Nanobody mutations at the surface of a ChrR-like cupin

The target is a ChrR-like cupin domain-containing protein from Verrucomicrobiota, and the sequence used here may be just one domain of it. The site combines a loop near its N-terminus, nearby strands and loops, and its C-terminal stretch.

Target sequence: MFPYVALSKDKKWMPGPYSGVELMVLHKNEQTGGVTVLRKFAAGTTVPAHVHPQANETAFILSGEWEESGVVYSQGTCFFAPKGEQHGPHIALTEVISLTAFDGPLTVV

The binder is a nanobody (VHH), starting from this sequence: QLQLVESGGGLVQAGGSMRLSCAASRNIKYMAMGWHRQAPGKQRELVAKIIGTLEIYADSVKGRFTISRDNTKNTVYLQMNSLKVEDTAVYYCAAWEIGKKGDYWGQGTQVTVSS

Here is the predicted structure of the unmutated complex.
Amino acid sequence: MFPYVALSKDKKWMPGPYSGVELMVLHKNEQTGGVTVLRKFAAGTTVPAHVHPQANETAFILSGEWEESGVVYSQGTCFFAPKGEQHGPHIALTEVISLTAFDGPLTVV
Amino acid sequence: QLQLVESGGGLVQAGGSMRLSCAASRNIKYMAMGWHRQAPGKQRELVAKIIGTLEIYADSVKGRFTISRDNTKNTVYLQMNSLKVEDTAVYYCAAWEIGKKGDYWGQGTQVTVSS
């Protein structure tokens, strides 16, 4: 039996850290501070270039079109952003749903 | 309408601890809640935010401050440990709700850390 199961249908979208972003926390690793979230970006949402000093980020696009560095990515794309490495800006060209895992606590500088 | 009332501020020695509370006038279960602070002559800055179980901290307070919430009491807390003189500021409780323009803010509570 899996030690933890979360059903996204049993959860609600919450306000995210940026305007135009909502999130749903699926799992929090209490040992590392890491989290696994669904993110929903409204069409036209722009996320400025940023860094996560204490967490690696793995993201997977579940739906929609995501632009970064002049390239458009869609469903099935996986991104990895190493901790301390700047990434973005990026733009949701449509509504975007992604699954994102951070392997450490989120902080801002 | 949402009202936020901060309490727990005051004077504390460097290295000490203090806990701030923010009482909300209605259910906060599906809101993002947070603490900001503003030192004299500086811009207001994020200290911590809590979204469901996700906690986000300013890098300068990570490991020293802990945000938490009690949805049954409609209250958010900021536990501040290992306080430094640079933590001196007015601390504001804030809330965000899907579909609302603008944020909700409390009146602020003064925290003064003496050396």
């Amino acid at each position: 039996m899996f030690p933890y199961v979360a059903l996204s249908k049993d959860k609600k979208w919450m306000p995210g850290p940026y305007s135009g972003v909502e999130l749903m926390v699926l799992h929090k690793n209490e040992q590392t501070g890491g989290v696994t979230v669904l993110r929903k970006f409204a069409a036209g949402t722009t996320v400025p270039a940023h860094v996560h000093p204490q967490a690696n980020e793995t993201a997977f696009i579940l739906s929609g079109e995501w632009e970064e560095s002049g390239v458009v990515y869609s469903q099935g794309t996986c991104f990895f952003a190493p901790k301390g490495e700047q990434h973005g800006p990026h733009i949701a060209l449509t509504e975007v749903i992604s699954l994102t895992a951070f392997d450490g606590p989120l902080t801002v500088v | 309408q949402l009202q936020l009332v901060e309490s727990g501020g005051g004077l504390v020695q460097a290295g000490g601890s203090m806990r701030l509370s923010c009482a909300a006038s209605r259910n906060i279960k599906y809101m993002a809640m947070g603490w900001h602070r503003q030192a004299p002559g500086k811009q207001r800055e994020l200290v911590a935010k809590i979204i469901g179980t996700l906690e986000i901290y300013a890098d300068s307070v990570k490991g020293r401050f802990t945000i938490s919430r009690d949805n049954t009491k409609n209250t958010v807390y900021l536990q501040m440990n290992s306080l430094k003189v640079e933590d001196t500021a007015v601390y504001y409780c804030a809330a965000w709700e899907i579909g609302k323009k603008g944020d909700y803010w409390g009146q602020g509570t003064q925290v003064t850390v003496s050396s």

Every structure and effect described here is computed by a predictive model, and none is measured. Residues are numbered sequentially along each chain, with no antibody numbering scheme. Each mutant is made from, and compared with, the best design so far, called the reference.

1. Q: Could I98V give the binder a tighter hold on the target? A: No, the predicted hold is looser. In the reference, Ile98 of CDR3 rests against the target's Trp13, Met14, Pro15 and Glu22. Valine is one carbon shorter and may fill that space less well, though the mutant cannot be placed reliably enough to check.

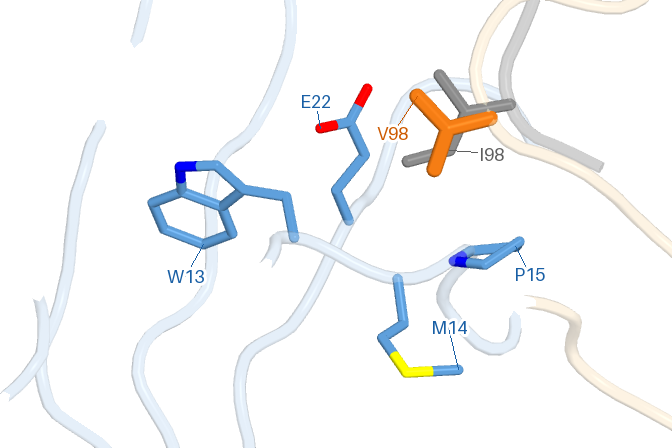
I98V beside target Trp13, Met14, Pro15 and Glu22, with the old side chain in gray, the new one in orange and target residues in blue. Throughout, dashed lines are the polar contacts of just the one model drawn; the description keeps to bonds found in a majority of the models.

2. Q: Is Y57H bad news for binding? A: No, good news: predicted binding rises, and this mutant becomes the reference. Either residue at this CDR2 position forms backbone-to-backbone hydrogen bonds with target Leu106 and Val108. In the binder's framework, Asp59 gains packing against target Thr107, while Lys62 trades target Pro105 for Gln54. These small shifts do not clearly explain the gain.

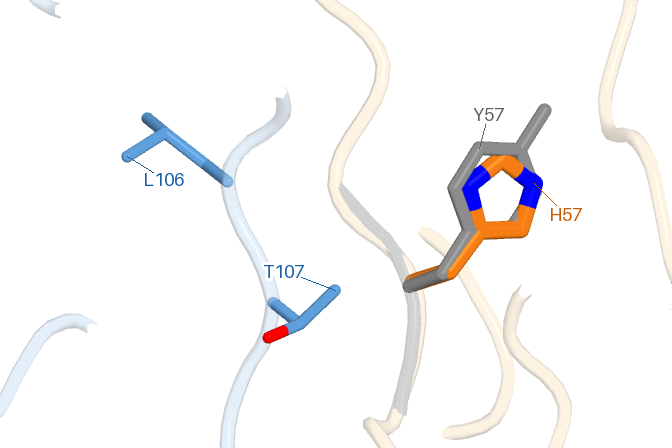
Y57H with target Leu106 and Thr107.

3. Q: If you try A58F in the binder, what do you anticipate for binding? A: A large predicted decline. Ala58 of CDR2 only grazes target Thr107 and Val108, and the mutant has no dependable bound structure. The binder residues on either side pair with the target's backbone, so a bulky ring here may disturb that pairing.

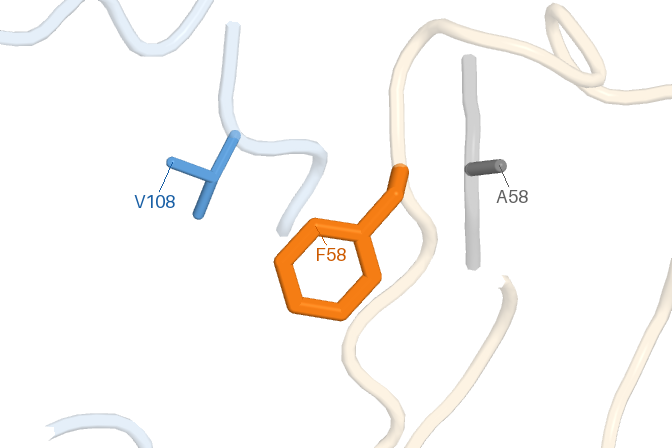
A58F with target Val108.

4. Q: Could I51G tighten the binder's grip? A: No, the modelled grip is far looser. Ile51 of CDR2 lies against target Met14, Gly16 and Leu23, a largely nonpolar patch suited to a hydrocarbon side chain. Glycine leaves the binder's placement uncertain, probably because it removes that packing and makes the backbone more flexible.

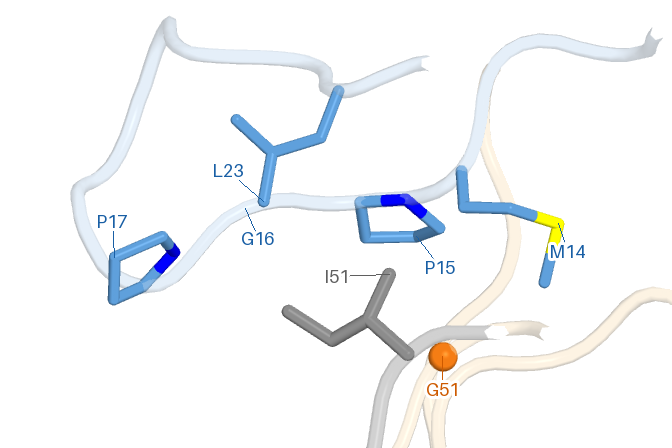
I51G with target Met14, Pro15, Gly16, Pro17 and Leu23.

5. Q: Does A32I spell trouble for binding? A: Yes, predicted binding suffers badly. Ala32 of CDR1 sits against the ring of target Pro15, and no trustworthy arrangement emerges with isoleucine. A nonpolar side chain normally suits a proline surface, so the likely problem is lack of room.

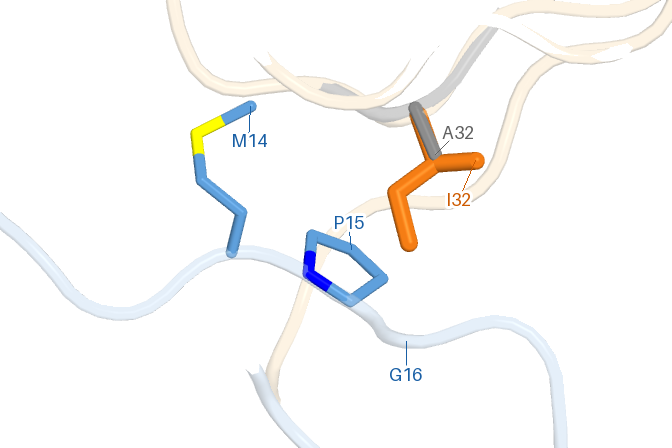
A32I laid onto the reference's pose, with target Met14, Pro15 and Gly16.

6. Q: What would you expect from T53I? A: Essentially no change in predicted binding, so Thr53 stays. This CDR2 residue hydrogen-bonds to target Lys28 through the backbone, and isoleucine keeps the bond. It adds packing against target Val25 and Lys28, but binder Leu54 loses touch with target Leu23, which may cancel the benefit.

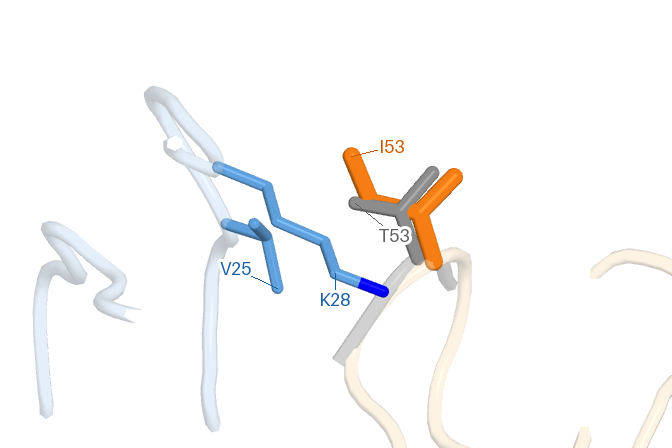
T53I with target Val25 and Lys28.

7. Q: Could I51V give the binder a firmer hold? A: No, the computed hold is much weaker. Valine keeps the branching of isoleucine but has less reach toward target Met14, Gly16 and Leu23. Its own contacts cannot be assigned with confidence, yet the result suggests that even one missing carbon matters here.

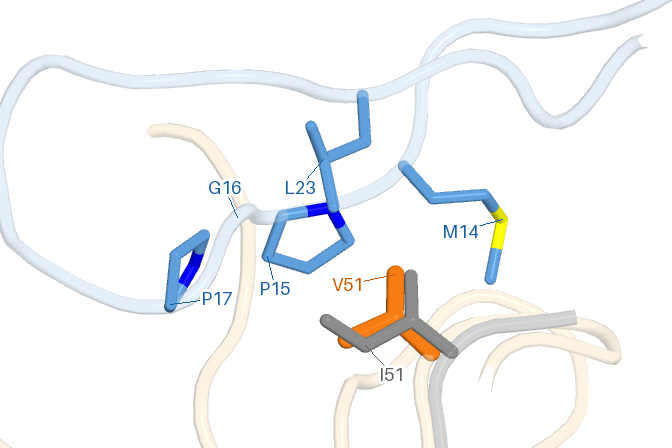
I51V with target Met14, Pro15, Gly16, Pro17 and Leu23.

8. Q: Is I98F bad news for binding? A: Yes, predicted binding falls sharply. Isoleucine fits against target Trp13, Met14, Pro15 and Glu22, whereas phenylalanine yields no reliable fit. Since the smaller valine also loses ground, this spot appears to select for size and shape as well as nonpolar character.

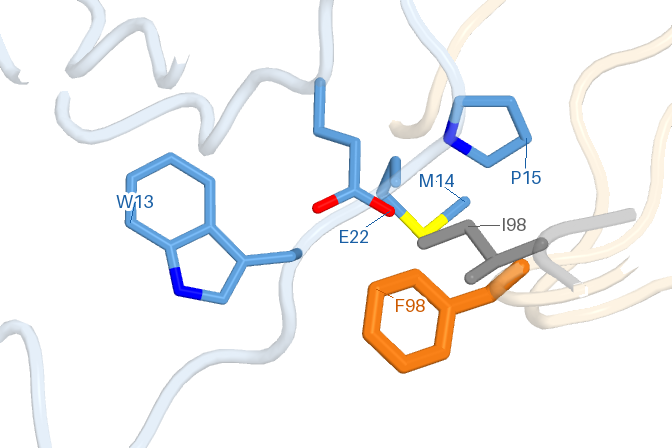
I98F with target Trp13, Met14, Pro15 and Glu22.

9. Q: If you try G52D, what outcome do you anticipate? A: A predicted improvement, and the mutation joins Y57H in the reference. Gly52 of CDR2 hardly reaches target Met14, while aspartate lies against both Met14 and Val25. Binder Thr53 gains packing with target Lys28. In exchange, the binder gives up contacts from Tyr30 to target Met14 and from Leu54 to target Leu23, plus the hydrogen bond from Asp59 to target Gln54. Filling the space beside glycine plausibly outweighs those losses.

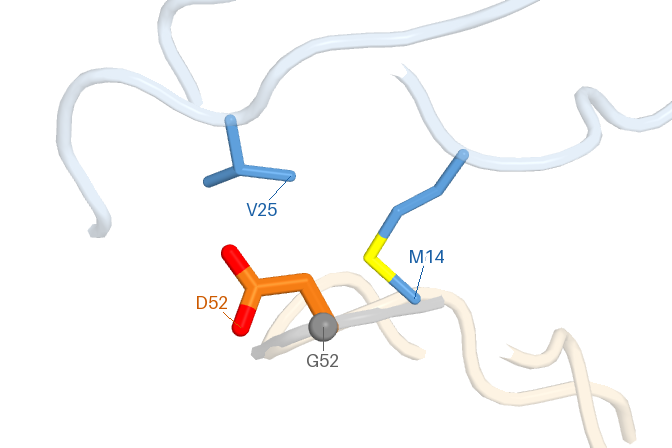
G52D with target Met14 and Val25.

10. Q: Could A32D strengthen the binder's hold? A: No, a far looser hold is predicted. Alanine offers target Pro15 a small nonpolar contact, and with aspartate the bound arrangement is in doubt. Crowding may be at work, as with isoleucine, along with the cost of pulling a charged group out of water.

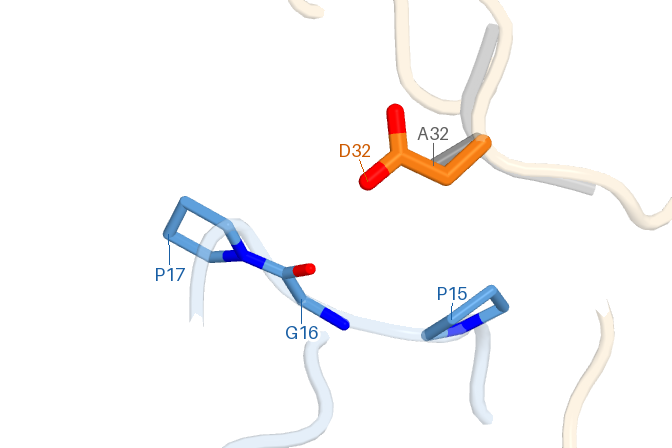
A32D with target Pro15, Gly16 and Pro17.

11. Q: Does D52R hurt binding? A: Yes, computed binding suffers greatly. Binder Asp52 rests on target Met14 and Val25, but the arginine mutant cannot be positioned with any certainty. Arginine is much longer and reverses the charge, which may be unwelcome near the target's Lys11 and Lys12.

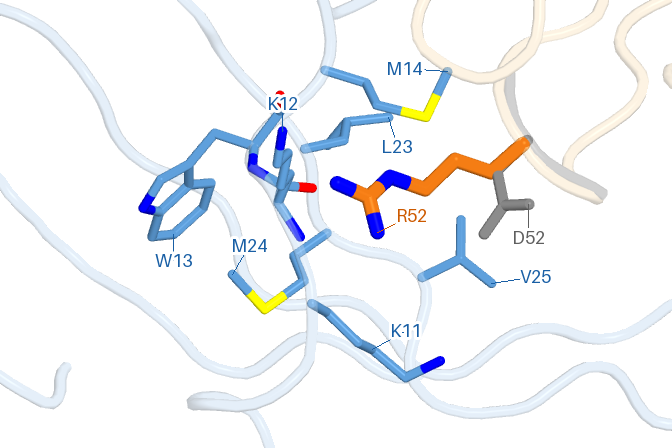
D52R laid onto the reference's pose, with target residues including Lys11, Lys12, Met14 and Val25.

12. Q: What do you anticipate from L54A? A: Essentially no predicted change, and the reference keeps Leu54. This CDR2 leucine contacts target Val35 and Leu106, while alanine only brushes target Val25 and Val35. The leucine's packing apparently adds little, a reminder that a visible contact need not be an important one.

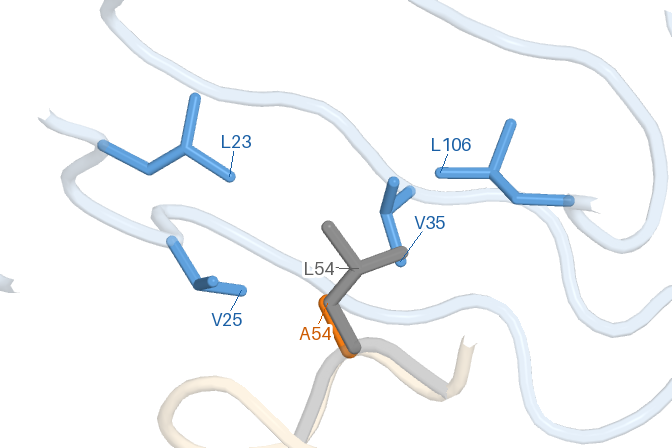
L54A with target Leu23, Val25, Val35 and Leu106.

13. Q: Could L54R give the binder a tighter grip? A: No, the predicted grip is far weaker. Leucine faces the nonpolar target residues Val35 and Leu106, and arginine gives no convincing complex. A position that tolerates trimming can still reject a long, charged side chain, probably because these surroundings cannot compensate for burying it.

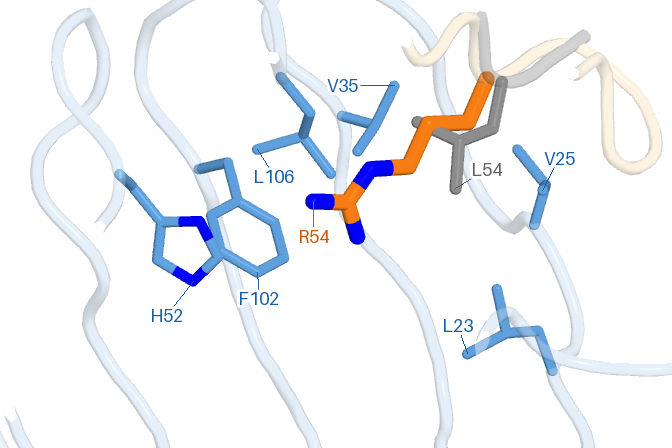
L54R laid onto the reference's pose, with target Leu23, Val25, Val35, His52, Phe102 and Leu106.

14. Q: Is H57F bad news for binding? A: No, the prediction is neutral, and His57 stays. The backbone hydrogen bonds to target Leu106 and Val108 persist, and binder Asp59 gains a hydrogen bond and packing with target Thr107. Histidine's ring nitrogens thus seem dispensable. Its earlier advantage might come from lacking tyrosine's hydroxyl, though the contacts do not show this.

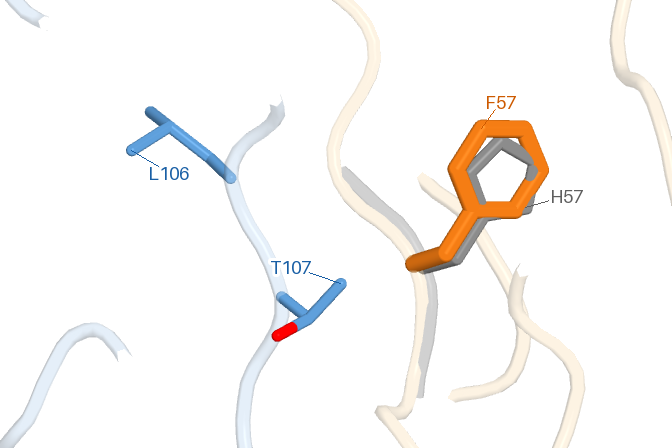
H57F with target Leu106 and Thr107.

15. Q: If you try D52E, what happens to binding? A: It is predicted to stay about the same, so Asp52 remains. Glutamate keeps the contacts with target Met14 and Val25 and reaches target Lys11 to form a salt bridge, while binder Thr53 loses its packing against target Lys28. Salt bridges exposed to water often add little, which may be the case here.

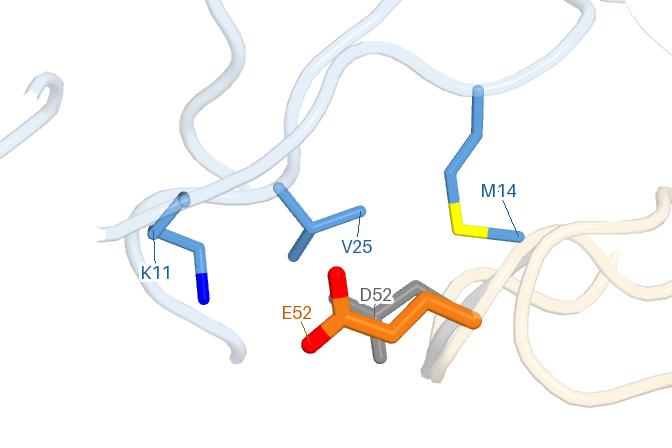
D52E with target Lys11, Met14 and Val25.

16. Q: Could I51L tighten the hold on the target? A: No, the modelled hold is looser. In the current reference, Ile51 touches target Met14, Pro15, Gly16, Pro17 and Leu23, and leucine lets go of Met14 and Pro15. Binder His57 also loses its backbone bond to target Leu106, and binder Thr53 its packing with target Lys28. New contacts from binder Tyr30 to target Met14 and from binder Asp59 to target Thr107 apparently do not compensate. Leucine and isoleucine are the same size, so the position of the branch seems to matter.

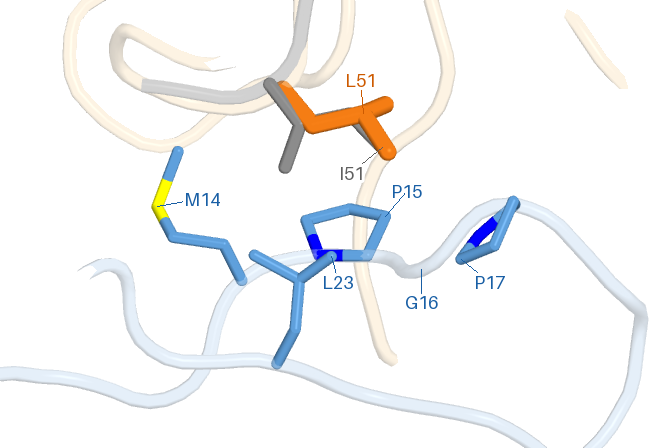
I51L with target Met14, Pro15, Gly16, Pro17 and Leu23.

17. Q: Does A32G spell trouble for binding? A: No, predicted binding rises, and this mutant becomes the reference. Glycine keeps only a faint contact with target Pro15, but the binder gains elsewhere: Tyr30 meets target Met14, Ile56 meets target Pro17, and Trp96 hydrogen-bonds to the backbone of target Gly16. Binder Ile51 and Thr53 lose packing with target Pro15 and Lys28, respectively. Removing the methyl group may let the target loop settle better, consistent with the poor showing of both larger residues.

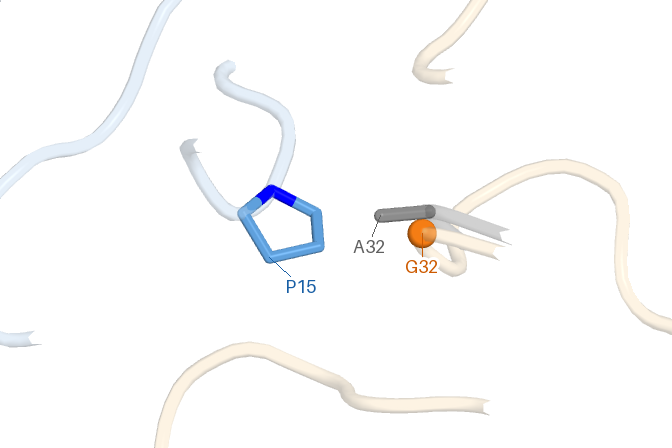
A32G with target Pro15.

The best design of the series carries A32G/G52D/Y57H. It is predicted to bind far better than the starting design, with moderate confidence in its modelled interface.

Final sequence: QLQLVESGGGLVQAGGSMRLSCAASRNIKYMGMGWHRQAPGKQRELVAKIIDTLEIHADSVKGRFTISRDNTKNTVYLQMNSLKVEDTAVYYCAAWEIGKKGDYWGQGTQVTVSS

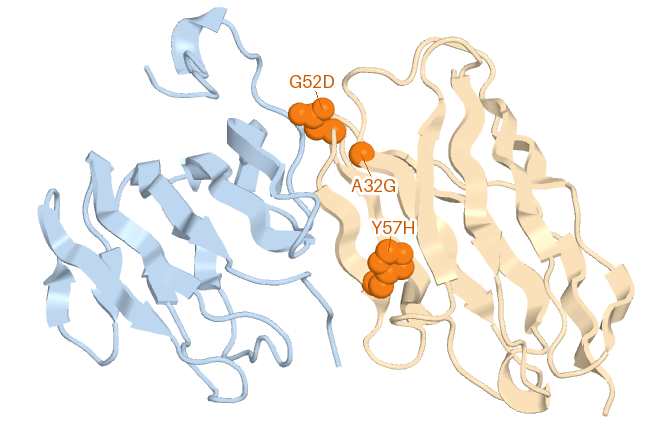
The whole final complex, with the target in pale blue, the binder in pale orange and the side chains that differ from the start as orange spheres.

What does this target want from a binder? The predictions favor a close fit around the target loop from Trp13 to Pro17. That means isoleucine at binder position 51, where glycine, valine and leucine all fall short, and at position 98, where valine and phenylalanine do. Binder position 32 does best as glycine, with isoleucine and aspartate to be avoided. The binder's Tyr30, Lys49, Ile56 and Trp96 also line this loop, although no mutant tests them.

Along the target's C-terminal stretch, the modelled interface uses backbone pairing from binder positions 57 and 59 to target Leu106 and Val108. At binder position 57, histidine is favored over tyrosine, and phenylalanine does about as well as histidine. At position 58, the small alanine is strongly favored over phenylalanine.

Near the target's strands, the predictions favor aspartate or glutamate at binder position 52, against target Met14 and Val25. Binder position 53 accepts threonine or isoleucine, and position 54 leucine or alanine, while the untested Glu55 forms a salt bridge with target Lys28. Avoid arginine at binder positions 52 and 54, where it is predicted to weaken binding severely.